# Fitting a nanobody to a CoiA nuclease-like domain

An acid-rich protein surface is awkward to bind. Its carboxylates are comfortable in water, so a binder must replace the hydrogen bonds it displaces while finding nonpolar patches to cover. Our site, on the competence protein CoiA nuclease-like domain-containing protein, poses this problem across helices, strands and an acidic loop.

All structures here are computed, and the effects on binding are judged from those models rather than measured.

Target sequence: MLTANTDLGDRIVAKEAVKKGVRYFCPECHSEVILKQGKVLTAHFAHKPPVSCYYGSGESEQHRRAKEEISKALQFWEDTEYVEIEKSFGDVRADIYAVIRNVKVAIEIQKSTLTPEIIVKRTEAYTKKGIYILWIALADERINKYSYIPKWWEKWLHAAYFGRLYYWEHLDYVIPVSFGDVQTYVEETSWGGGYMKTLKRYKRPIQHSPVSIVESFIPAFGKAWSYGSFQIPNRLIFTQRKEIK

Starting nanobody: QVQLVESGGGSVQAGGSLRLSCAASGKTDSIKVMGWFRQAPGKEREGVAALFTRVGDTYYADSVKGRFTVSLDNAKNTVYLQMNSLKPEDTALYYCAATNYAPISPLSASKYAYWGQGTQVTVSA

Computed backbone of the complex, before any changes:
């Protein structure tokens, strides 16, 4: 986690925290946390072992780096009116909260522990608060292959964001990815000849040019619908602006 | 360029109230955050309160929460600090500050580009 409280109750960012003479505490469980300001890893706070608090649990270095880089970059856009890291709204905590061109935006960076119930509940919670959600995926080698089998949350995000999902690149830039069909040749042996068949489970990840989430994104509303076995709720989303007509 | 002018400082007994004002002039449309800082003799300058001018969100140091209120009059480009239930430890030189970006740590003095001259607040026991 990138933020903690001092013993005076002041909220502090790990990168700006003082190493000596100050104790830091988790804003959720109130246990003392360790400031880590090394040269290799992103500055952060960590719970002392054994860890019983869910907050900050399972956070990868890539997740921390994305959260730090995005939040840092957002500060300096003319269109950005407000930025807060790890903002609580009571029932949800956004990785980053921002106000961009008077739009309230929650930025959620995907973690491996995400479930269909959690993504729907969190999306609905932000929507009820008038907050537009942007779910950001962490890229891995799979999107660089000709084809892959998308994970359930990648399919969910693609459906929820009108046929694109967003992988973090650097700073406030994301790679929009859409899906193309994957075809294979099926040979019919009894009488010769074959045909091309679409492999429904496989997708060709089509990477588009990286775009700024400040410059290229707009508020949108999506109606609830079913997508295969998924439920897509009514939602306020912060999504890439479509090309002009 | 932005210029900031504080007013409203003075002496008051413990438990009293004061209202500080900070009038901004120049390129005020570029200001995203206005903040109040204070410095007591022999101590480092500390953040007291901040206000994000476009969204209205506010921040307070824990030492002043519930006692101090920051507010903005957009028509006058003036930020106020209402200080209630004043304590002797609130005695300091109070500075108004402004910046043209949205800092994550708005009570950090290093985030601010423009500063006023300061106004003295003295709270007697």
């Amino acid at each position: 986690m990138l933020t903690a409280n001092t013993d005076l109750g002041d909220r502090i960012v790990a990168k700006e925290a003082v190493k000596k003479g100050v104790r830091y505490f988790c804003p959720e469980c109130h246990s003392e946390v360790i400031l880590k300001q090394g040269k290799v890893l992103t500055a952060h706070f960590a719970h002392k072992p054994p860890v019983s608090c869910y907050y900050g649990s399972g956070e990868s270095e890539q997740h921390r780096r994305a959260k730090e880089e995005i939040s840092k970059a957002l500060q300096f856009w003319e269109d950005t009116e407000y930025v807060e890291i790890e903002k609580s709204f009571g029932d949800v905590r956004a990785d980053i909260y921002a106000v961009i061109r008077n739009v309230k935006v929650a930025i959620e960076i995907q973690k491996s522990t995400l479930t269909p119930e959690i993504i729907v509940k969190r999306t609905e919670a932000y929507t009820k608060k008038g907050i537009y959600i942007l779910w950001i995926a962490l890229a891995d080698e799979r999107i660089n292959k000709y084809s892959y089998i998308p994970k359930w949350w990648e399919k969910w995000l693609h459906a929820a964001y009108f046929g694109r999902l967003y992988y973090w690149e650097h700073l406030d830039y994301v790679i929009p990815v859409s899906f193309g069909d994957v075809q294979t040749y099926v040979e019919e042996t009894s009488w010769g000849g074959g045909y091309m068949k679409t492999l429904k489970r496989y997708k060709r990840p089509i990477q588009h040019s990286p775009v700024s989430i400040v410059e290229s994104f707009i508020p949108a509303f999506g109606k609830a619908w079913s997508y295969g076995s998924f439920q897509i709720p009514n939602r306020l989303i912060f999504t890439q602006r479509k090309e002009i007509k | 360029q932005v210029q900031l002018v504080e007013s409203g400082g003075g002496s008051v007994q413990a438990g009293g109230s004061l209202r500080l004002s900070c009038a901004a002039s120049g390129k005020t449309d570029s200001i995203k955050v206005m903040g109040w800082f204070r410095q007591a003799p022999g101590k480092e300058r500390e953040g007291v309160a901040a206000l994000f001018t476009r969204v209205g969100d506010t921040y307070y140091a824990d030492s002043v929460k519930g006692r101090f209120t920051v507010s903005l009059d957009n028509a006058k480009n003036t930020v106020y600090l209402q200080m209630n239930s004043l304590k002797p430890e609130d005695t300091a030189l109070y500075y108004c500050a402004a910046t043209n970006y949205a800092p994550i740590s708005p009570l950090s003095a290093s985030k601010y580009a423009y500063w006023g001259q300061g106004t003295q607040v003295t709270v007697s026991a």

Numbering is sequential along each chain, not by an antibody scheme. Each trial modifies the template, the best design so far, and is compared with it.

## Trial 1: Threonine at 104, tyrosine at 111

We begin in CDR3, with threonine in place of Ile104 and tyrosine in place of Lys111. The isoleucine rests against target Ser71, Gln75, Val83 and Ile85, and its backbone hydrogen-bonds to Gln75. The lysine forms a salt bridge with target Glu16.

The variant is predicted to underperform the template by far, with no reliable docking, and is dropped. Shrinking a hydrophobic anchor and removing a charge pair could each be costly.

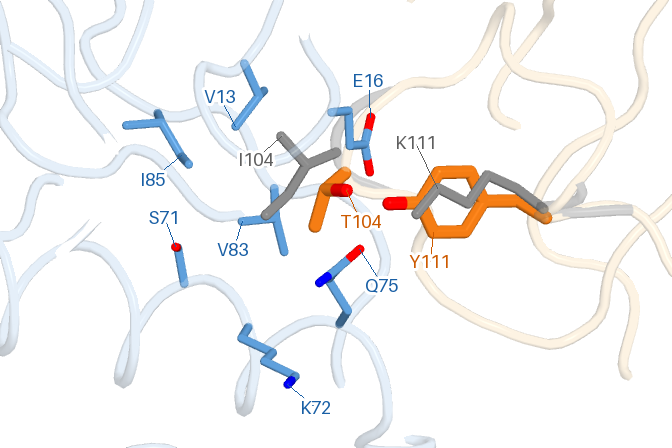
Thr104 and Tyr111 laid onto the template's pose near target Glu16, Gln75, Val83 and Ile85, with old side chains gray, new ones orange and target residues blue. Here and below, any dashes link polar atoms that lie close in one sampled model; some don't hold up in repeat predictions, and the text doesn't count them.

## Trial 2: Asparagine at 105

This trial puts asparagine in place of CDR3's Ser105, which hydrogen-bonds to target Glu16.

The substitution is likely a major setback, and the model cannot place the binder with confidence. Asparagine also donates hydrogen bonds, but its longer amide may not suit this geometry. Serine stays.

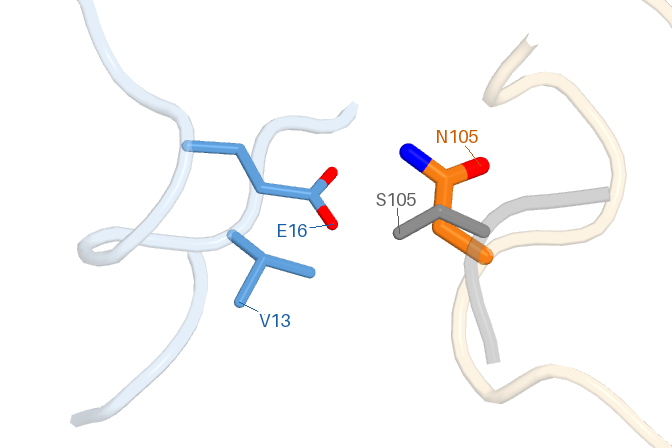
Asparagine in place of Ser105, near target Val13 and Glu16.

## Trial 3: Tyrosine at 52, glutamine at 59

CDR2 gets tyrosine in place of Phe52 and glutamine in place of Tyr59. Both old rings lie against target Tyr82, and Tyr59 also hydrogen-bonds to Tyr82 and Glu84.

Predicted affinity improves, making this the template. Tyr52 keeps the ring contact, while Gln59 only grazes Tyr82. Binder Arg54 loses its salt bridge to target Glu81, and binder Ala102 loses contact with Tyr82. These changes do not explain the gain.

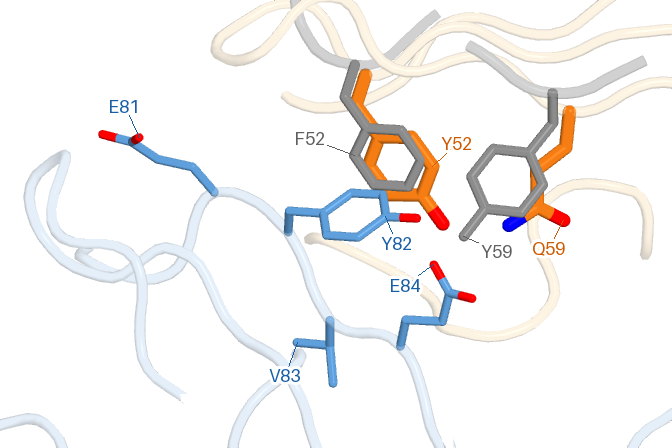
Tyr52 and Gln59 beside the target strand from Glu81 to Glu84.

## Trial 4: Tryptophan at 52, lysine at 57

Next come tryptophan in place of Tyr52 and lysine in place of Asp57, two CDR2 residues touching target Tyr82.

The models rank this binder below the template, so it is set aside. Both newcomers still touch Tyr82, but Lys57 sits near target Lys87. The binder's framework residue Asp62 loses its contacts with target Gly9 and Asp10, and the salt bridge from Lys111 disappears. Charge repulsion or the bulkier ring may be shifting the binder.

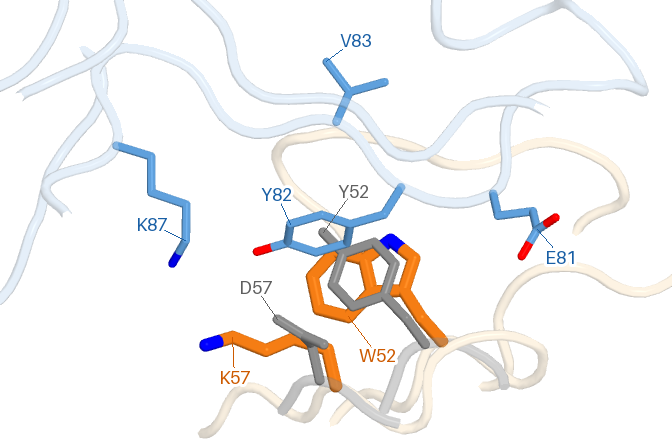
Trp52 and Lys57 with target Glu81, Tyr82, Val83 and Lys87.

## Trial 5: Phenylalanine at 101, glutamine at 103

CDR3 receives phenylalanine in place of Tyr101 and glutamine in place of Pro103. The tyrosine covers target Gln75 and Phe76, whereas the proline just brushes Gln75.

The pair is likely a severe setback, yielding no trustworthy complex, and is discarded. Proline may hold the loop in shape despite its minimal contact, though the missing tyrosine hydroxyl could also matter.

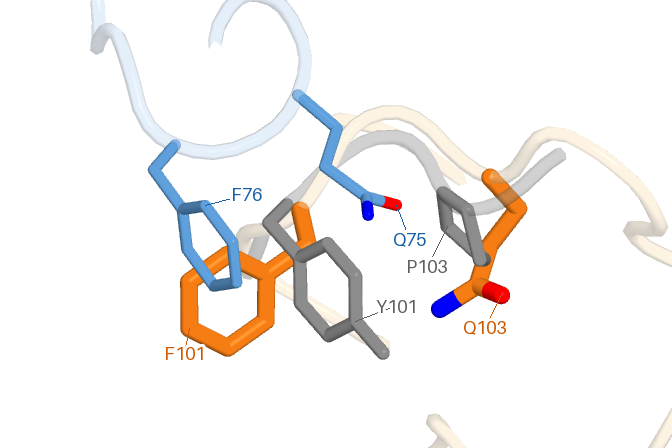
Phe101 and Gln103 near target Gln75 and Phe76.

## Trial 6: Glycine at 55, lysine at 101

Here we have glycine in place of Val55 and lysine in place of Tyr101. The CDR2 valine nestles among target Glu81, Tyr82 and Val99, while the tyrosine leans on Gln75 and Phe76.

Expected affinity falls sharply and the pose becomes uncertain, so the template stands. Two nonpolar contacts are probably weakened at once: glycine has no side chain, and lysine has no flat face.

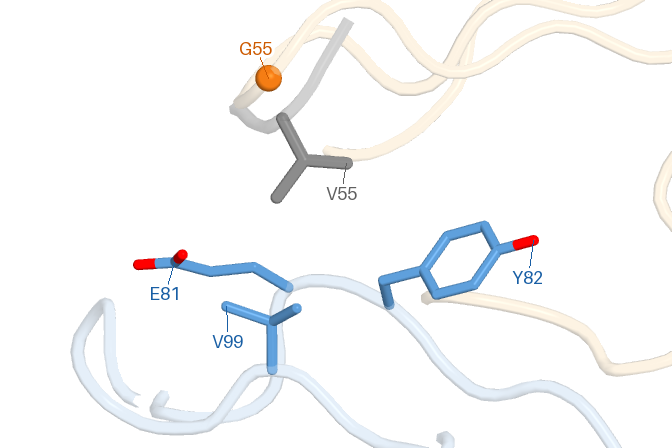
Glycine in place of Val55, laid onto the template's pose by target Glu81, Tyr82 and Val99.

## Trial 7: Arginine at 52, tryptophan at 101

This variant carries arginine in place of Tyr52, which touches target Tyr82, and tryptophan in place of Tyr101, which touches Gln75 and Phe76.

It is predicted to trail the template badly, without a dependable binding mode, and goes no further. Arginine may be a poor stand-in for a ring, or tryptophan may be too large beside the target helix.

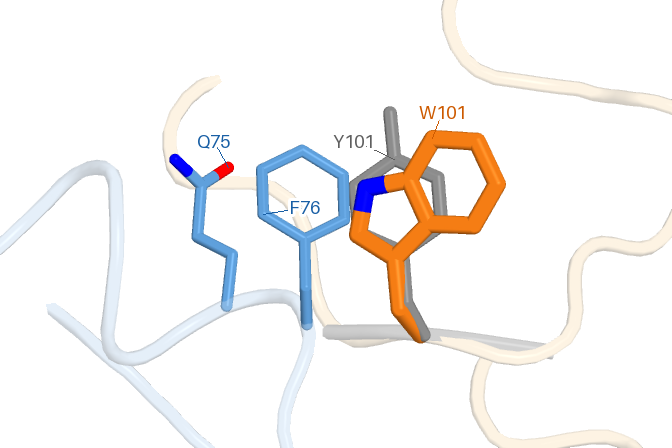
Tryptophan in place of Tyr101, laid onto the template's pose by target Gln75 and Phe76.

## Trial 8: Aspartate at 52, alanine at 104

Now we try aspartate in place of Tyr52 and alanine in place of Ile104. The old side chains contact target Tyr82 and the patch around Val83 and Ile85, respectively.

This is likely a large step backward, with no convincing pose, and neither substitution is kept. Alanine would leave the patch mostly uncovered, while aspartate would bring negative charge toward an acidic strand.

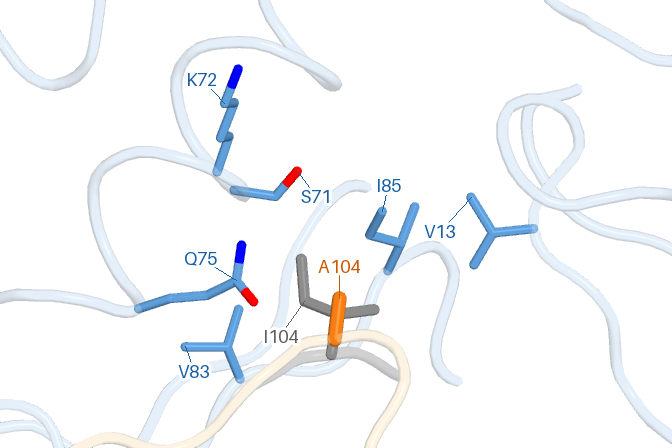
Alanine in place of Ile104, laid onto the template's pose near target Ser71, Gln75, Val83 and Ile85.

## Trial 9: Glutamine at 32

CDR1 takes glutamine in place of Lys32. The lysine hydrogen-bonds to the backbone of target Trp77, Glu78 and Thr80, and also lies against Glu78.

Predicted affinity drops steeply, and docking is unreliable. An ammonium group can donate to several carbonyls at once and complements an acidic loop, which a shorter, neutral amide probably cannot match. Lysine stays.

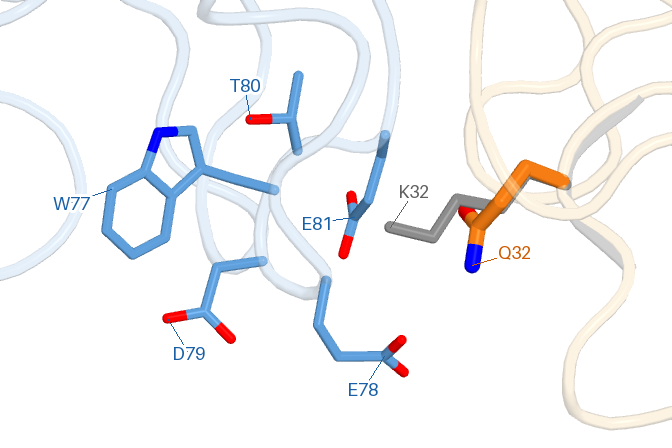
Glutamine in place of Lys32, laid onto the template's pose at target Trp77 through Glu81.

## Trial 10: Leucine at 102

This trial puts leucine in place of CDR3's Ala102, which shares a backbone-to-backbone hydrogen bond with target Gln75.

The binder is expected to fare far worse than the template and finds no credible pose. With the two backbones so close, leucine may reach too far to fit. Alanine is retained.

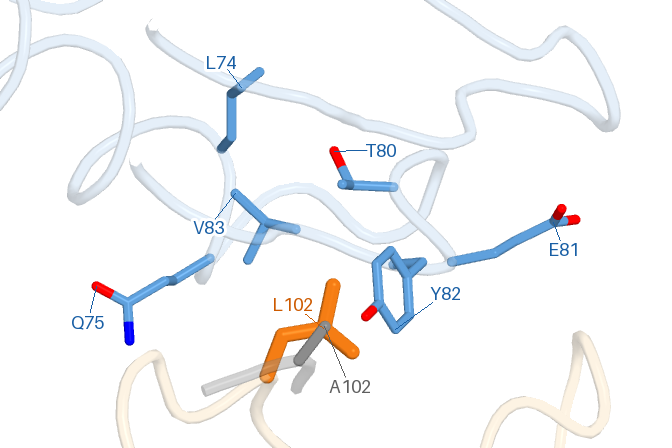
Leucine in place of Ala102, among target Leu74, Gln75 and Thr80 through Val83.

## Trial 11: Valine at 52, phenylalanine at 101

Two binder tyrosines change, with valine in place of Tyr52, beside target Tyr82, and phenylalanine in place of Tyr101, beside Gln75 and Phe76.

The combination is likely a heavy loss, leaving the complex poorly defined, and is dropped. Valine may be too short to replace the ring contact. However, Phe101 also appears in trial 5 and could contribute to both results.

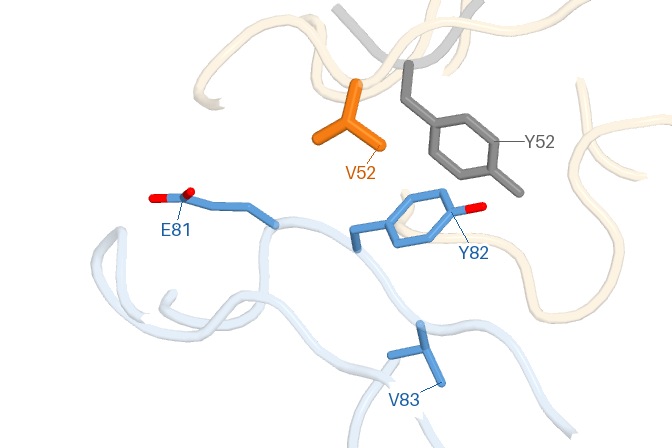
Valine in place of Tyr52, near target Glu81, Tyr82 and Val83.

## Trial 12: Phenylalanine at 52, threonine at 102

Here the binder gets phenylalanine in place of Tyr52, restoring the original ring against target Tyr82, and threonine in place of Ala102, whose backbone bonds to Gln75.

Computed affinity rises, and both substitutions enter the template. Phe52 still touches Tyr82. Thr102 keeps the backbone bond, adds a side-chain hydrogen bond to the backbone of Gln75, and contacts target Glu81. Binder Gln59 now hydrogen-bonds to Tyr82, although Ile104 loses touch with target Ser71.

A compact side chain with a hydroxyl plausibly fits where leucine does not, but threonine's share of the gain is not isolated.

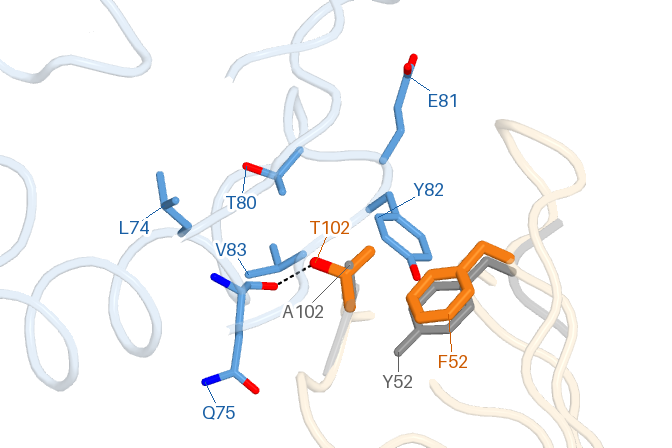
Thr102 and Phe52 with target Gln75, Glu81 and Tyr82.

## Trial 13: Aspartate at 52, glycine at 105

Next are aspartate in place of Phe52, which lies against target Tyr82, and glycine in place of Ser105, which bonds to Glu16.

The variant is predicted to fall far short of the template, lacks a reliable pose, and is discarded. Giving up the ring, the hydroxyl or both could be responsible.

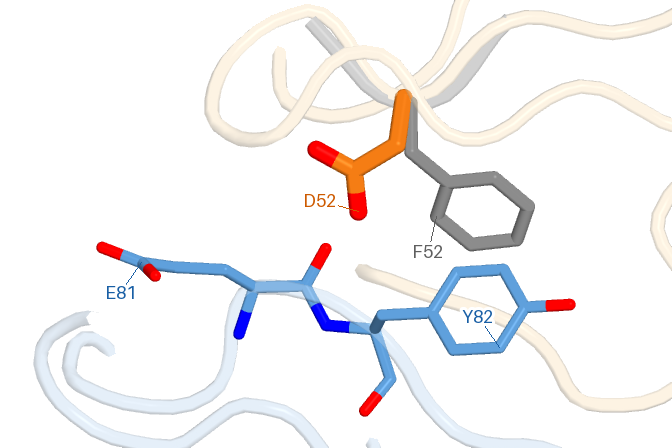
Aspartate in place of Phe52, laid onto the template's pose by target Glu81 and Tyr82.

## Trial 14: Tyrosine at 105

This time we have tyrosine in place of Ser105, the hydrogen-bond partner of target Glu16.

It is likely a setback, so serine remains. The binder still docks, with Tyr105 trading the hydrogen bond for contacts with target Val13 and Ile85. Binder Thr102 gains contacts, but Lys32 stops resting on target Glu78, and Asp62 loses its hold on target Gly9 and Asp10 while its charge nears Asp10's.

Since tyrosine docks and the smaller asparagine does not, size alone cannot explain this position. Nonpolar contact may partly offset the lost bond.

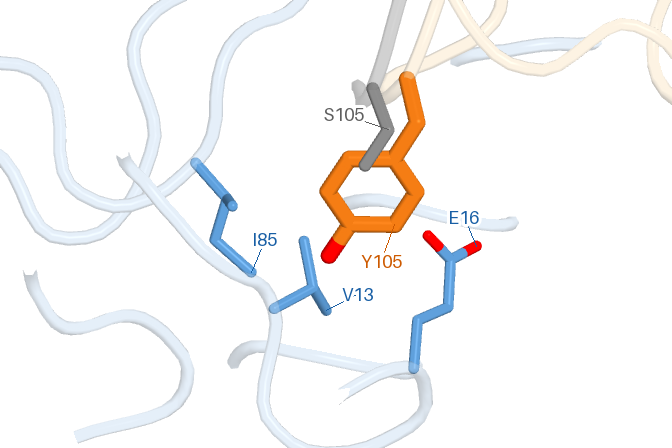
Tyrosine in place of Ser105, with target Val13, Glu16 and Ile85.

## Trial 15: Glycine at 54, isoleucine at 55

CDR2 receives glycine in place of Arg54 and isoleucine in place of Val55. In the current template, the arginine forms a salt bridge with target Glu78 and lies along Glu81. The valine contacts Glu81, Tyr82 and Val99.

Predicted affinity is greatly reduced, no pose is convincing, and the template stands. Losing the charge pair is a plausible cause, though isoleucine might also crowd its neighbors.

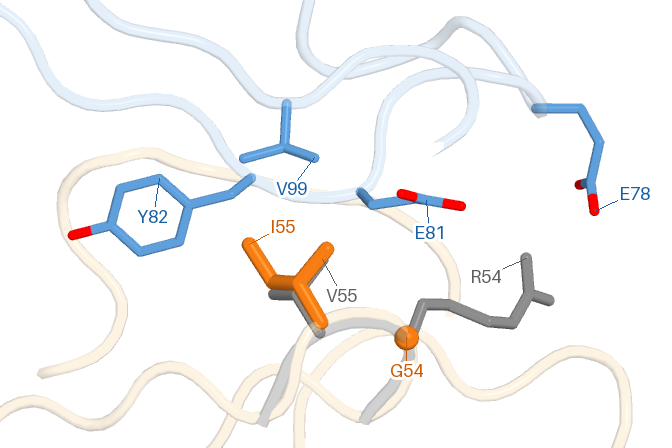
Gly54 and Ile55 laid onto the template's pose near target Glu78, Glu81, Tyr82 and Val99.

## Trial 16: Isoleucine at 57

This trial puts isoleucine in place of Asp57, the CDR2 carboxylate resting against target Tyr82.

The binder is predicted to outperform the template and replaces it. Ile57 keeps the Tyr82 contact, while binder Val55 gives its own up and Asp62 gains one with target Leu8. A hydrocarbon side chain probably suits the aromatic ring better than a charged group that must shed water.

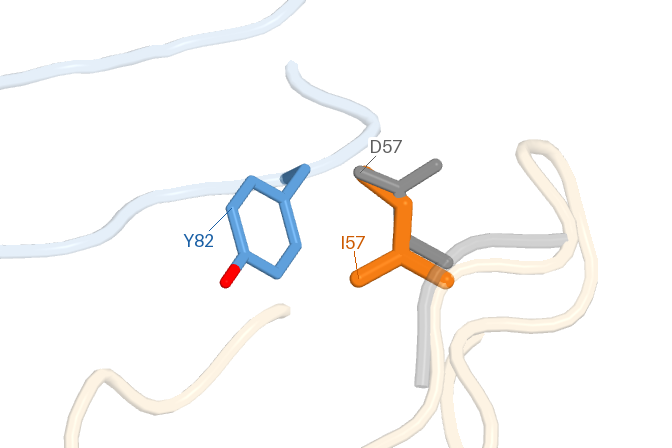
Isoleucine in place of Asp57, beside target Tyr82.

## The resulting design

The best design carries isoleucine in place of Asp57, glutamine in place of Tyr59 and threonine in place of Ala102. It is predicted to bind far better than the starting nanobody, with a confidently modelled interface.

Final sequence: QVQLVESGGGSVQAGGSLRLSCAASGKTDSIKVMGWFRQAPGKEREGVAALFTRVGITQYADSVKGRFTVSLDNAKNTVYLQMNSLKPEDTALYYCAATNYTPISPLSASKYAYWGQGTQVTVSA

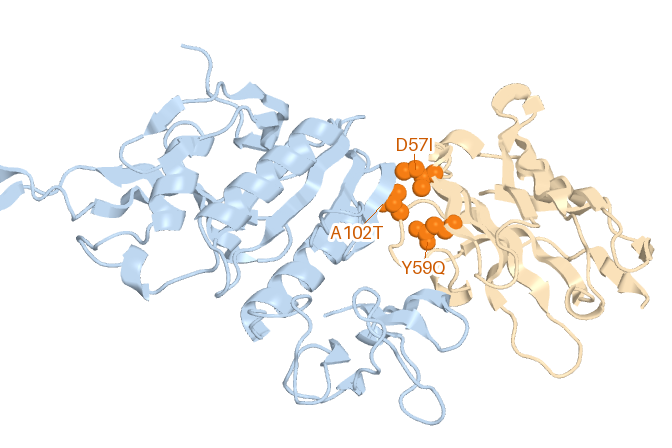
The whole final complex, with the target pale blue, the binder pale orange and side chains that differ from the start as orange spheres.

## What this target wants

Around target Tyr82, the predictions favor an aromatic ring at binder position 52 and a nonpolar side chain at 57, with Gln59 supplying a hydrogen bond. Nearby, binder Val55 covers target Glu81 and Val99.

At target Gln75, they favor a compact residue at 102, with threonine able to bond to the backbone. Binder Tyr101 covers Gln75 and Phe76, and Ile104 reaches Val83 and Ile85. Both look worth keeping, as does Pro103, although each is only ever changed alongside another residue.

The acidic regions appear to want positive charges and well-placed donors: binder Lys32 and Arg54 at the loop around target Glu78, and Ser105 and Lys111 at target Glu16. Single substitutions make the case clearest for Lys32 and Ser105.

The models argue against glutamine at 32, leucine at 102, and asparagine or tyrosine at 105. More tentatively, they discourage losing the ring at 52, trimming the hydrophobic side chains at 55 and 104, or placing a positive charge at 57 near target Lys87.